# Editing a minibinder against a DUF302 protein

The target is a DUF302 domain-containing protein from Methylobacterium.

Target sequence: MTETLDRLQTQVTEGGFTVVARVPHAKAAKGVGVDLRPTEVLIFGNPKGGTPLMACDQRIGLDLPLRALAWEDAAGKVWLAMPDPETFRSRYDLGTACDGPIQAMRAGIVRLMDKATEP

Starting binder sequence: MRYFYFYRKSGDRERILAIFSERGVLLASSRDDEAVVRELSRRFGLDARLVDGRYVIDRERLEELARKEVKIDDLYISFRDGDVILVRV

In silico complex, binder last:
């Protein structure tokens, strides 16, 4: 699991993103006496991607910078997930005003996740 | 929300190629949109149209392929629900 986010972190750094934080949920859970299966978040972003969305609606700042979650399930399978920016449209009732920036961020997310899962 | 995902699978590792909306409109691809749509159309026998600058594939055909879990070589299509973009690594 950790290797998945290490690869993603390399890709985001090479892609010109700033890594903001790693959030080691399973490690933190151990600190409170809970054995949580491997679970970790990478937080990253850049002004080029985030600014057009916040210029459209400042409330989107609650959802930025981007987050990637990696975790290991009960069967030992590893997963990678990122929020779909389409959720901003329904959460803030944006209509079509932010379509361009939403589509650009979704395209970036898809490409980044593909690179992180290359052999 | 519900989407149609086209992806390559090697062992347990998934690589997203394209995401289509529930209405069959291309939302994102991992590479050049035209090249990905052409390849998927050729491999799965689909009819892609350009409507108002967006690629569209017949929704009913996408639903059939996803429901039957059709695969061609290492290419797959499935439904994916929810507010996240998710892959197995």
């Amino acid at each position: 699991m950790t290797e998945t986010l290490d690869r993603l972190q390399t890709q985001v750094t090479e892609g010109g993103f700033t890594v903001v934080a790693r959030v080691p949920h399973a490690k933190a859970a151990k600190g409170v006496g809970v054995d949580l299966r491997p679970t970790e978040v990478l937080i990253f972003g850049n002004p080029k991607g985030g600014t057009p969305l916040m210029a459209c609606d400042q409330r989107i700042g609650l959802d930025l910078p981007l987050r990637a979650l990696a975790w290991e399930d009960a069967a030992g399978k590893v997963w990678l997930a990122m929020p779909d920016p389409e959720t901003f449209r329904s959460r803030y009732d944006l209509g079509t005003a932010c379509d361009g920036p939403i589509q650009a961020m979704r395209a970036g997310i898809v490409r980044l996740m593909d690179k992180a899962t290359e052999p | 929300m519900r989407y149609f995902y086209f992806y390559r699978k090697s062992g347990d590792r998934e690589r997203i190629l394209a995401i289509f909306s529930e209405r069959g409109v291309l939302l994102a691809s991992s590479r050049d949109d035209e090249a990905v749509v052409r390849e998927l159309s050729r491999r799965f026998g689909l009819d892609a149209r350009l409507v108002d600058g967006r690629y569209v594939i017949d929704r009913e055909r996408l639903e059939e392929l996803a429901r039957k879990e059709v695969k061609i070589d290492d290419l797959y299509i499935s439904f994916r629900d929810g507010d996240v973009i998710l892959v197995r690594v």

All structures here are modelled, and every verdict on binding is a prediction drawn from them, not a measurement.

## 1. V89A

Shortening the binder's C-terminal residue with V89A gives a better predicted binder than the starting design. Valine lies against target T4, V78, W79 and T117 and forms a backbone hydrogen bond with V78. Alanine keeps all of this except the T117 contact. Nearby, binder R13 moves its hydrogen bond from the backbone of target T117 to that of E118, and binder D12 loses its salt bridge to target K77. The smaller side chain may let the chain end settle more comfortably. This mutant becomes the parent sequence, the design on which new edits are made and judged.

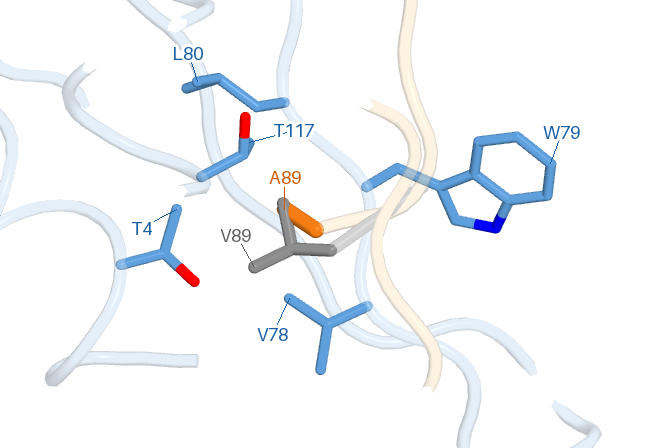
V89A beside target T4, V78, W79, L80 and T117, with the old side chain in gray, the new one in orange and target residues in blue. Only one of the repeated predictions is pictured each time, with dashes for its possible hydrogen bonds; the text goes by what most predictions agree on, which may be fewer bonds.

## 2. D83M

The predicted effect of D83M is negative. In this binder loop, both aspartate and methionine make a backbone hydrogen bond with target D84 and rest against target T87, so the contacts do not explain the loss. Aspartate may simply suit the loop better than a long hydrophobic side chain does. The parent sequence keeps D83.

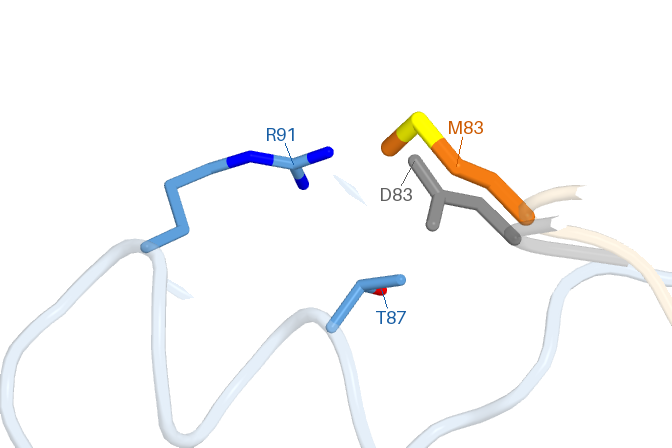
D83M with target T87 and R91.

## 3. A89G

With A89G, the mutant is expected to be a much weaker binder. Alanine touches target T4, V78 and W79, but the glycine mutant cannot be placed reliably on the target, so its contacts are unknown. Glycine removes the remaining methyl group and frees the backbone, which could loosen the terminal pairing with target V78. Alanine stays.

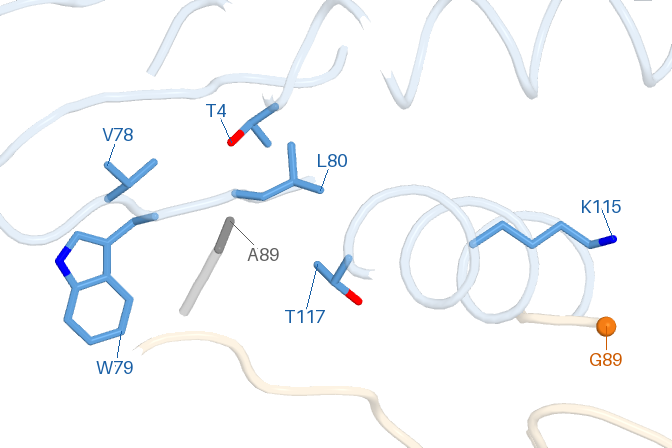
A89G laid onto the parent sequence's pose, with target T4, V78, W79, L80, K115 and T117.

## 4. M1A

M1A, at the start of the binder's first strand, is predicted to destabilize the complex. Methionine reaches across target D84, E86 and T87, whereas alanine makes no lasting contact. Binder Y3 also loses its hydrogen bond to target D84, and binder V84 its contact with target M82. The long side chain probably helps seat this whole corner of the interface, and it is retained.

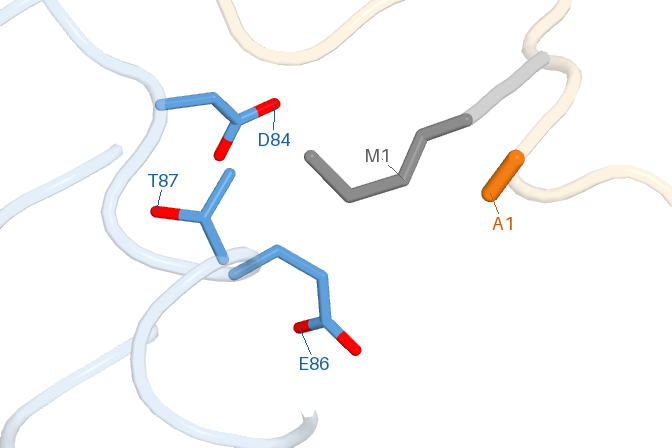
M1A near target D84, E86 and T87.

## 5. V84Q

The modelled interaction gets stronger with V84Q. This position lies in the binder's last strand, which pairs with a strand of the target. Valine sits against target A81 and M82, while glutamine only brushes A81, M82 and D84. Lighter contact does not account for the gain, though a flexible polar side chain might suit a partly exposed site. The edit is carried forward.

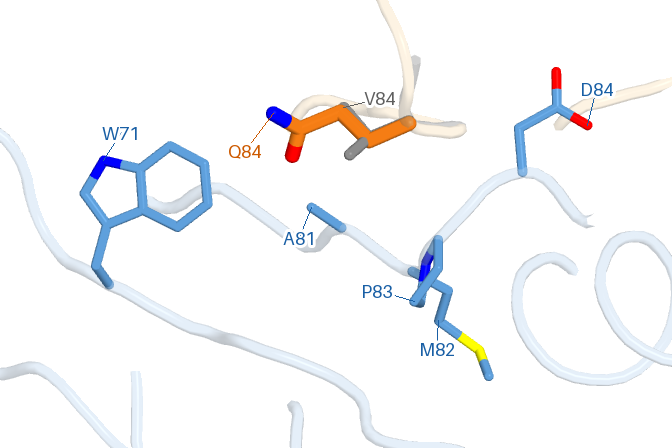
V84Q among target W71, A81, M82, P83 and D84.

## 6. Y3R

The Y3R mutant is expected to be a stronger binder. Tyrosine, in the binder's first strand, lies against target D84 and donates a hydrogen bond to it. Arginine forms a salt bridge with that same aspartate. The charge pairing appears to outweigh two possible costs: arginine comes near the positive target R106, and binder M1 loses contact with target T87. R3 joins the parent sequence.

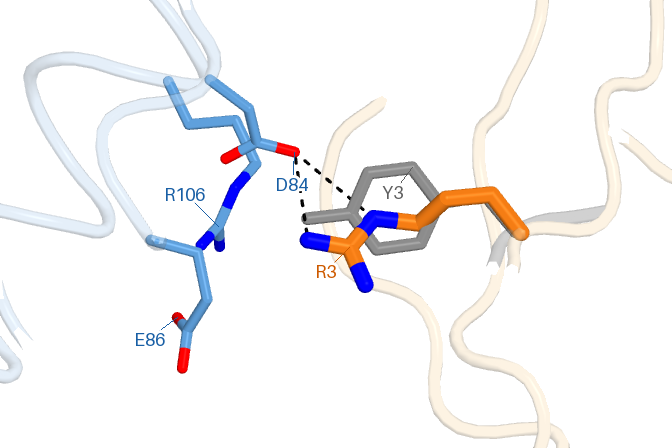
Y3R with target D84, E86 and R106.

## 7. R54A

R54A leaves the modelled interaction essentially unchanged. The arginine, in the binder's fifth strand, only grazes target Q103, and alanine has no persistent partner. Removing so marginal a contact seems to cost little, even though the side chain is large and charged. The parent sequence keeps R54.

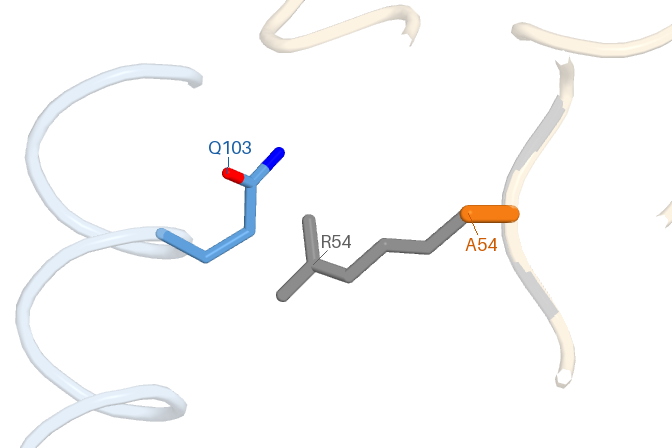
R54A beside target Q103.

## 8. L27W

L27W makes a far poorer predicted binder. From the binder's third strand, leucine rests on R106 in a target helix. Tryptophan instead lies against target A107 and V110, and binder I16 loses its own contact with V110. Binder L26 gains a backbone hydrogen bond to target R106, but binder M1 parts from target D84, and binder R23 approaches the like-charged target R89. Such scattered changes suggest that the bulky ring shifts how the binder sits. The edit is dropped.

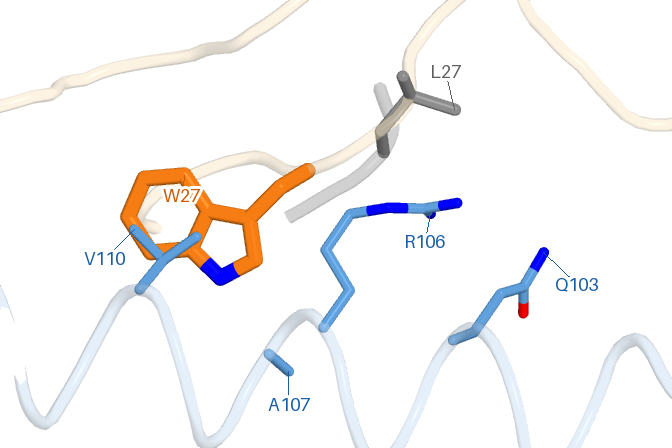
L27W with target Q103, R106, A107 and V110.

## 9. A28V

At the neighbouring binder position, A28V is predicted to destabilize the complex severely. Alanine fits against target R106 and V110, and valine touches both plus A107. Binder L27 also gains a backbone hydrogen bond to target Q103, and binder M1 regains target T87. Added contacts need not mean a better fit: the branched side chain probably crowds a spot where strand and helix come close. A28 remains.

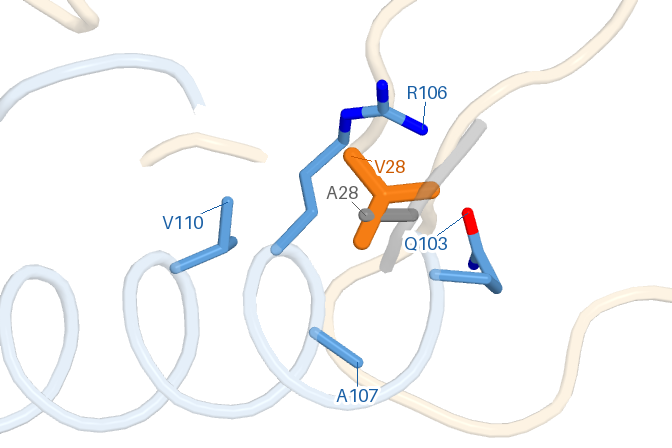
A28V facing target Q103, R106, A107 and V110.

## 10. S10A

The predicted effect of S10A is neutral. At this position in the binder's first strand, serine and alanine both make only glancing contact with target P119, so the hydroxyl group appears to contribute little. The parent sequence is unchanged.

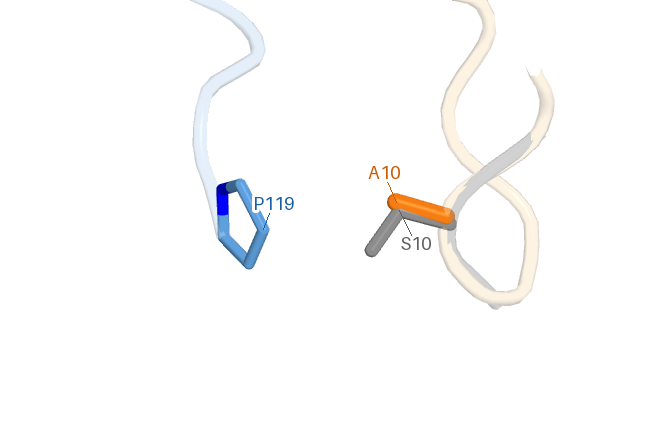
S10A near target P119.

## 11. I16Y

With I16Y, the modelled interaction gets much weaker. Isoleucine, in the binder's second strand, meets target V110, a natural pairing of two aliphatic side chains. Tyrosine still touches V110, while binder R13 stops resting on target T117 and binder M1 picks up target T87. These changes hardly explain so large a loss, but a long ring with a polar tip may fit poorly against the helix. Isoleucine is kept.

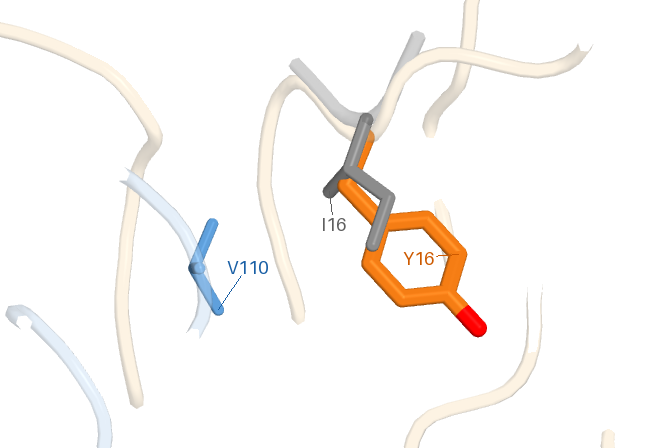
I16Y beside target V110.

## 12. V87I

The V87I mutant is expected to bind about as well as the parent sequence. Both residues hold the backbone hydrogen bond between the binder's last strand and target L80. Isoleucine adds contacts with target L80, M113 and T117, and binder R15 gains a hydrogen bond to the backbone of target D114. There seems to be room for an extra carbon but no clear reward for it, and V87 stays.

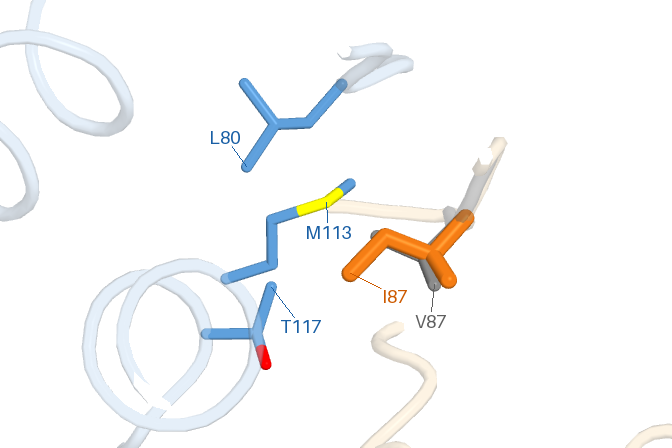
V87I with target L80, M113 and T117.

## 13. A35S

A35S is predicted neither to stabilize nor to destabilize the complex. The position lies in the binder's first helix, where neither alanine nor serine keeps any contact with the target. That is the likely reason this small change in polarity makes no difference. It is not adopted.

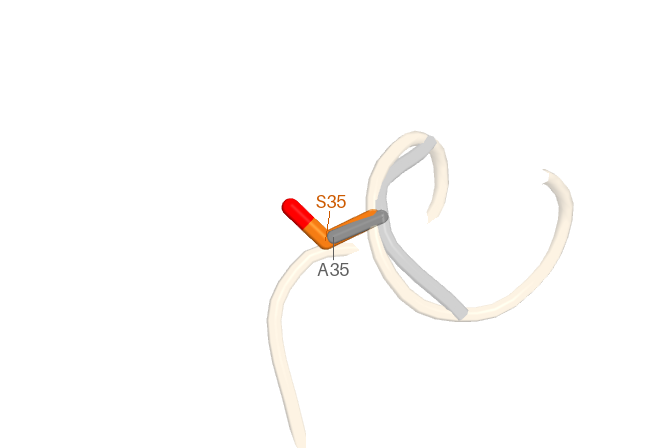
A35S, with no target residue close enough to be drawn.

## 14. I19F

I19F gives a poorer predicted binder. Isoleucine, in the binder's second strand, just reaches target V110, while phenylalanine presses against both V110 and R106. Binder R3 is no longer close to target R106, but any relief of that repulsion is evidently not enough. As at binder positions 16, 27 and 28, extra bulk facing the helix seems to disturb the fit. The parent sequence retains I19.

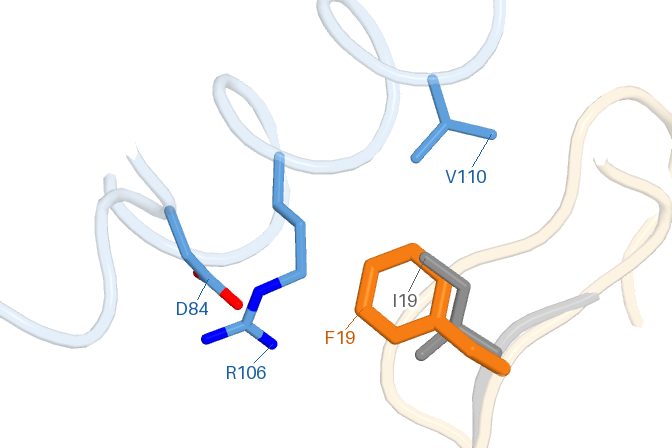
I19F with target D84, R106 and V110.

## 15. A89L

The A89L mutant is expected to be a weaker binder. Leucine keeps the contacts with target T4 and V78, including the backbone hydrogen bond, but trades W79 for T117. Binder D12 regains its salt bridge to target K77, and binder R13 returns its hydrogen bond from target E118 to T117, both as with valine. Binder E14 also loses a backbone hydrogen bond to target T117. Valine and leucine may both push this region into a less favorable arrangement, while glycine probably offers too little to anchor it. Alanine is retained.

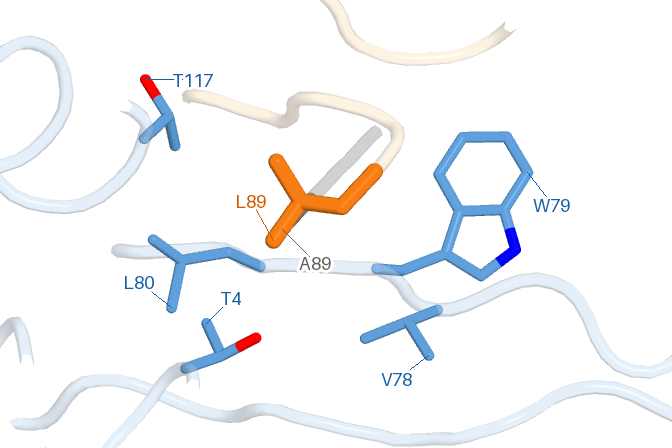
A89L among target T4, V78, W79, L80 and T117.

## 16. S29E

S29E has a strongly negative predicted effect. Serine, in the binder's third strand, lightly touches target V110 and R111. Glutamate might look like a partner for that arginine, but no dependable bound structure emerges for the mutant, so the cause is uncertain. A longer, charged side chain may be hard to accommodate beside the hydrophobic V110. The edit is discarded.

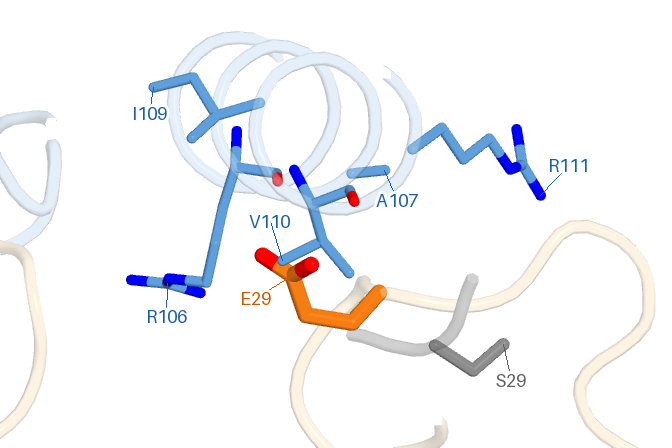
S29E laid onto the parent sequence's pose, with target R106, A107, I109, V110 and R111.

## 17. L86Y

L86Y, in the binder's last strand, is predicted to stabilize the complex. Leucine contacts target W71, W79 and A81, while tyrosine keeps only W79 and A81. Binder A89 also stops leaning on target V78, though their backbone hydrogen bond persists. These losses do not explain the improvement, but an aromatic ring may cover the surface around target W79 better than leucine does. The edit is kept.

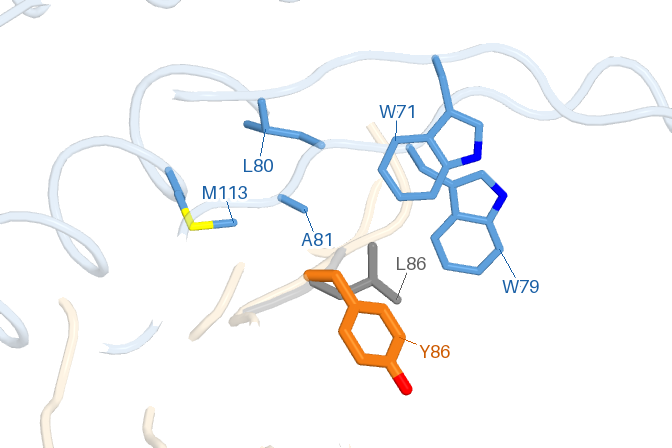
L86Y with target W71, W79, L80, A81 and M113.

## The final design and what the target wants

The best design carries Y3R/V84Q/L86Y/V89A and is a far better predicted binder than the starting sequence.

Final binder sequence: MRRFYFYRKSGDRERILAIFSERGVLLASSRDDEAVVRELSRRFGLDARLVDGRYVIDRERLEELARKEVKIDDLYISFRDGDQIYVRA

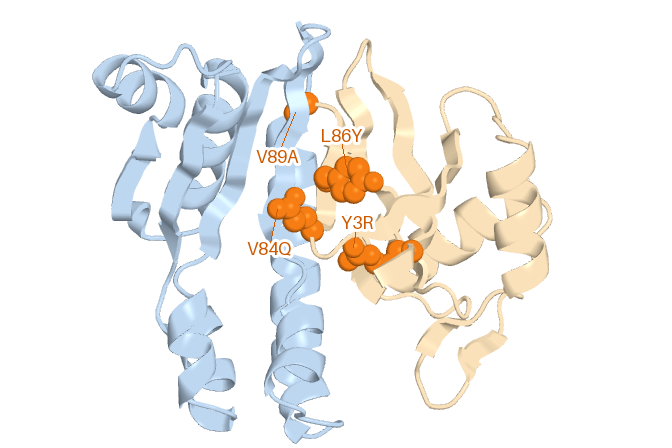
The whole final complex, with the target in pale blue, the binder in pale orange and the side chains changed by Y3R/V84Q/L86Y/V89A as orange spheres.

The predictions favor a binder that pairs with the target's strand, with backbone hydrogen bonds from binder positions 83, 85, 87 and 89 to target D84, M82, L80 and V78, respectively. Along this binder stretch they prefer aspartate to methionine at 83, glutamine to valine at 84 and tyrosine to leucine at 86, and they accept valine or isoleucine at 87. Position 89 does best with alanine: valine and leucine appear too large, and glycine is much worse.

Around target D84, the predictions favor a long methionine at binder position 1 and a salt-bridging arginine at 3. The final model also has salt bridges from binder R15 to target D114 and E118, untested by any edit, and from binder R54 to target D99, although removing R54 earlier has no clear predicted effect.

Against the target helix around R106 and V110, they favor aliphatic binder residues at 16, 19 and 27 and small ones at 28 and 29. Aromatic rings at the first three, valine at 28 and glutamate at 29 all weaken predicted binding, so added bulk on this face is the main thing to avoid.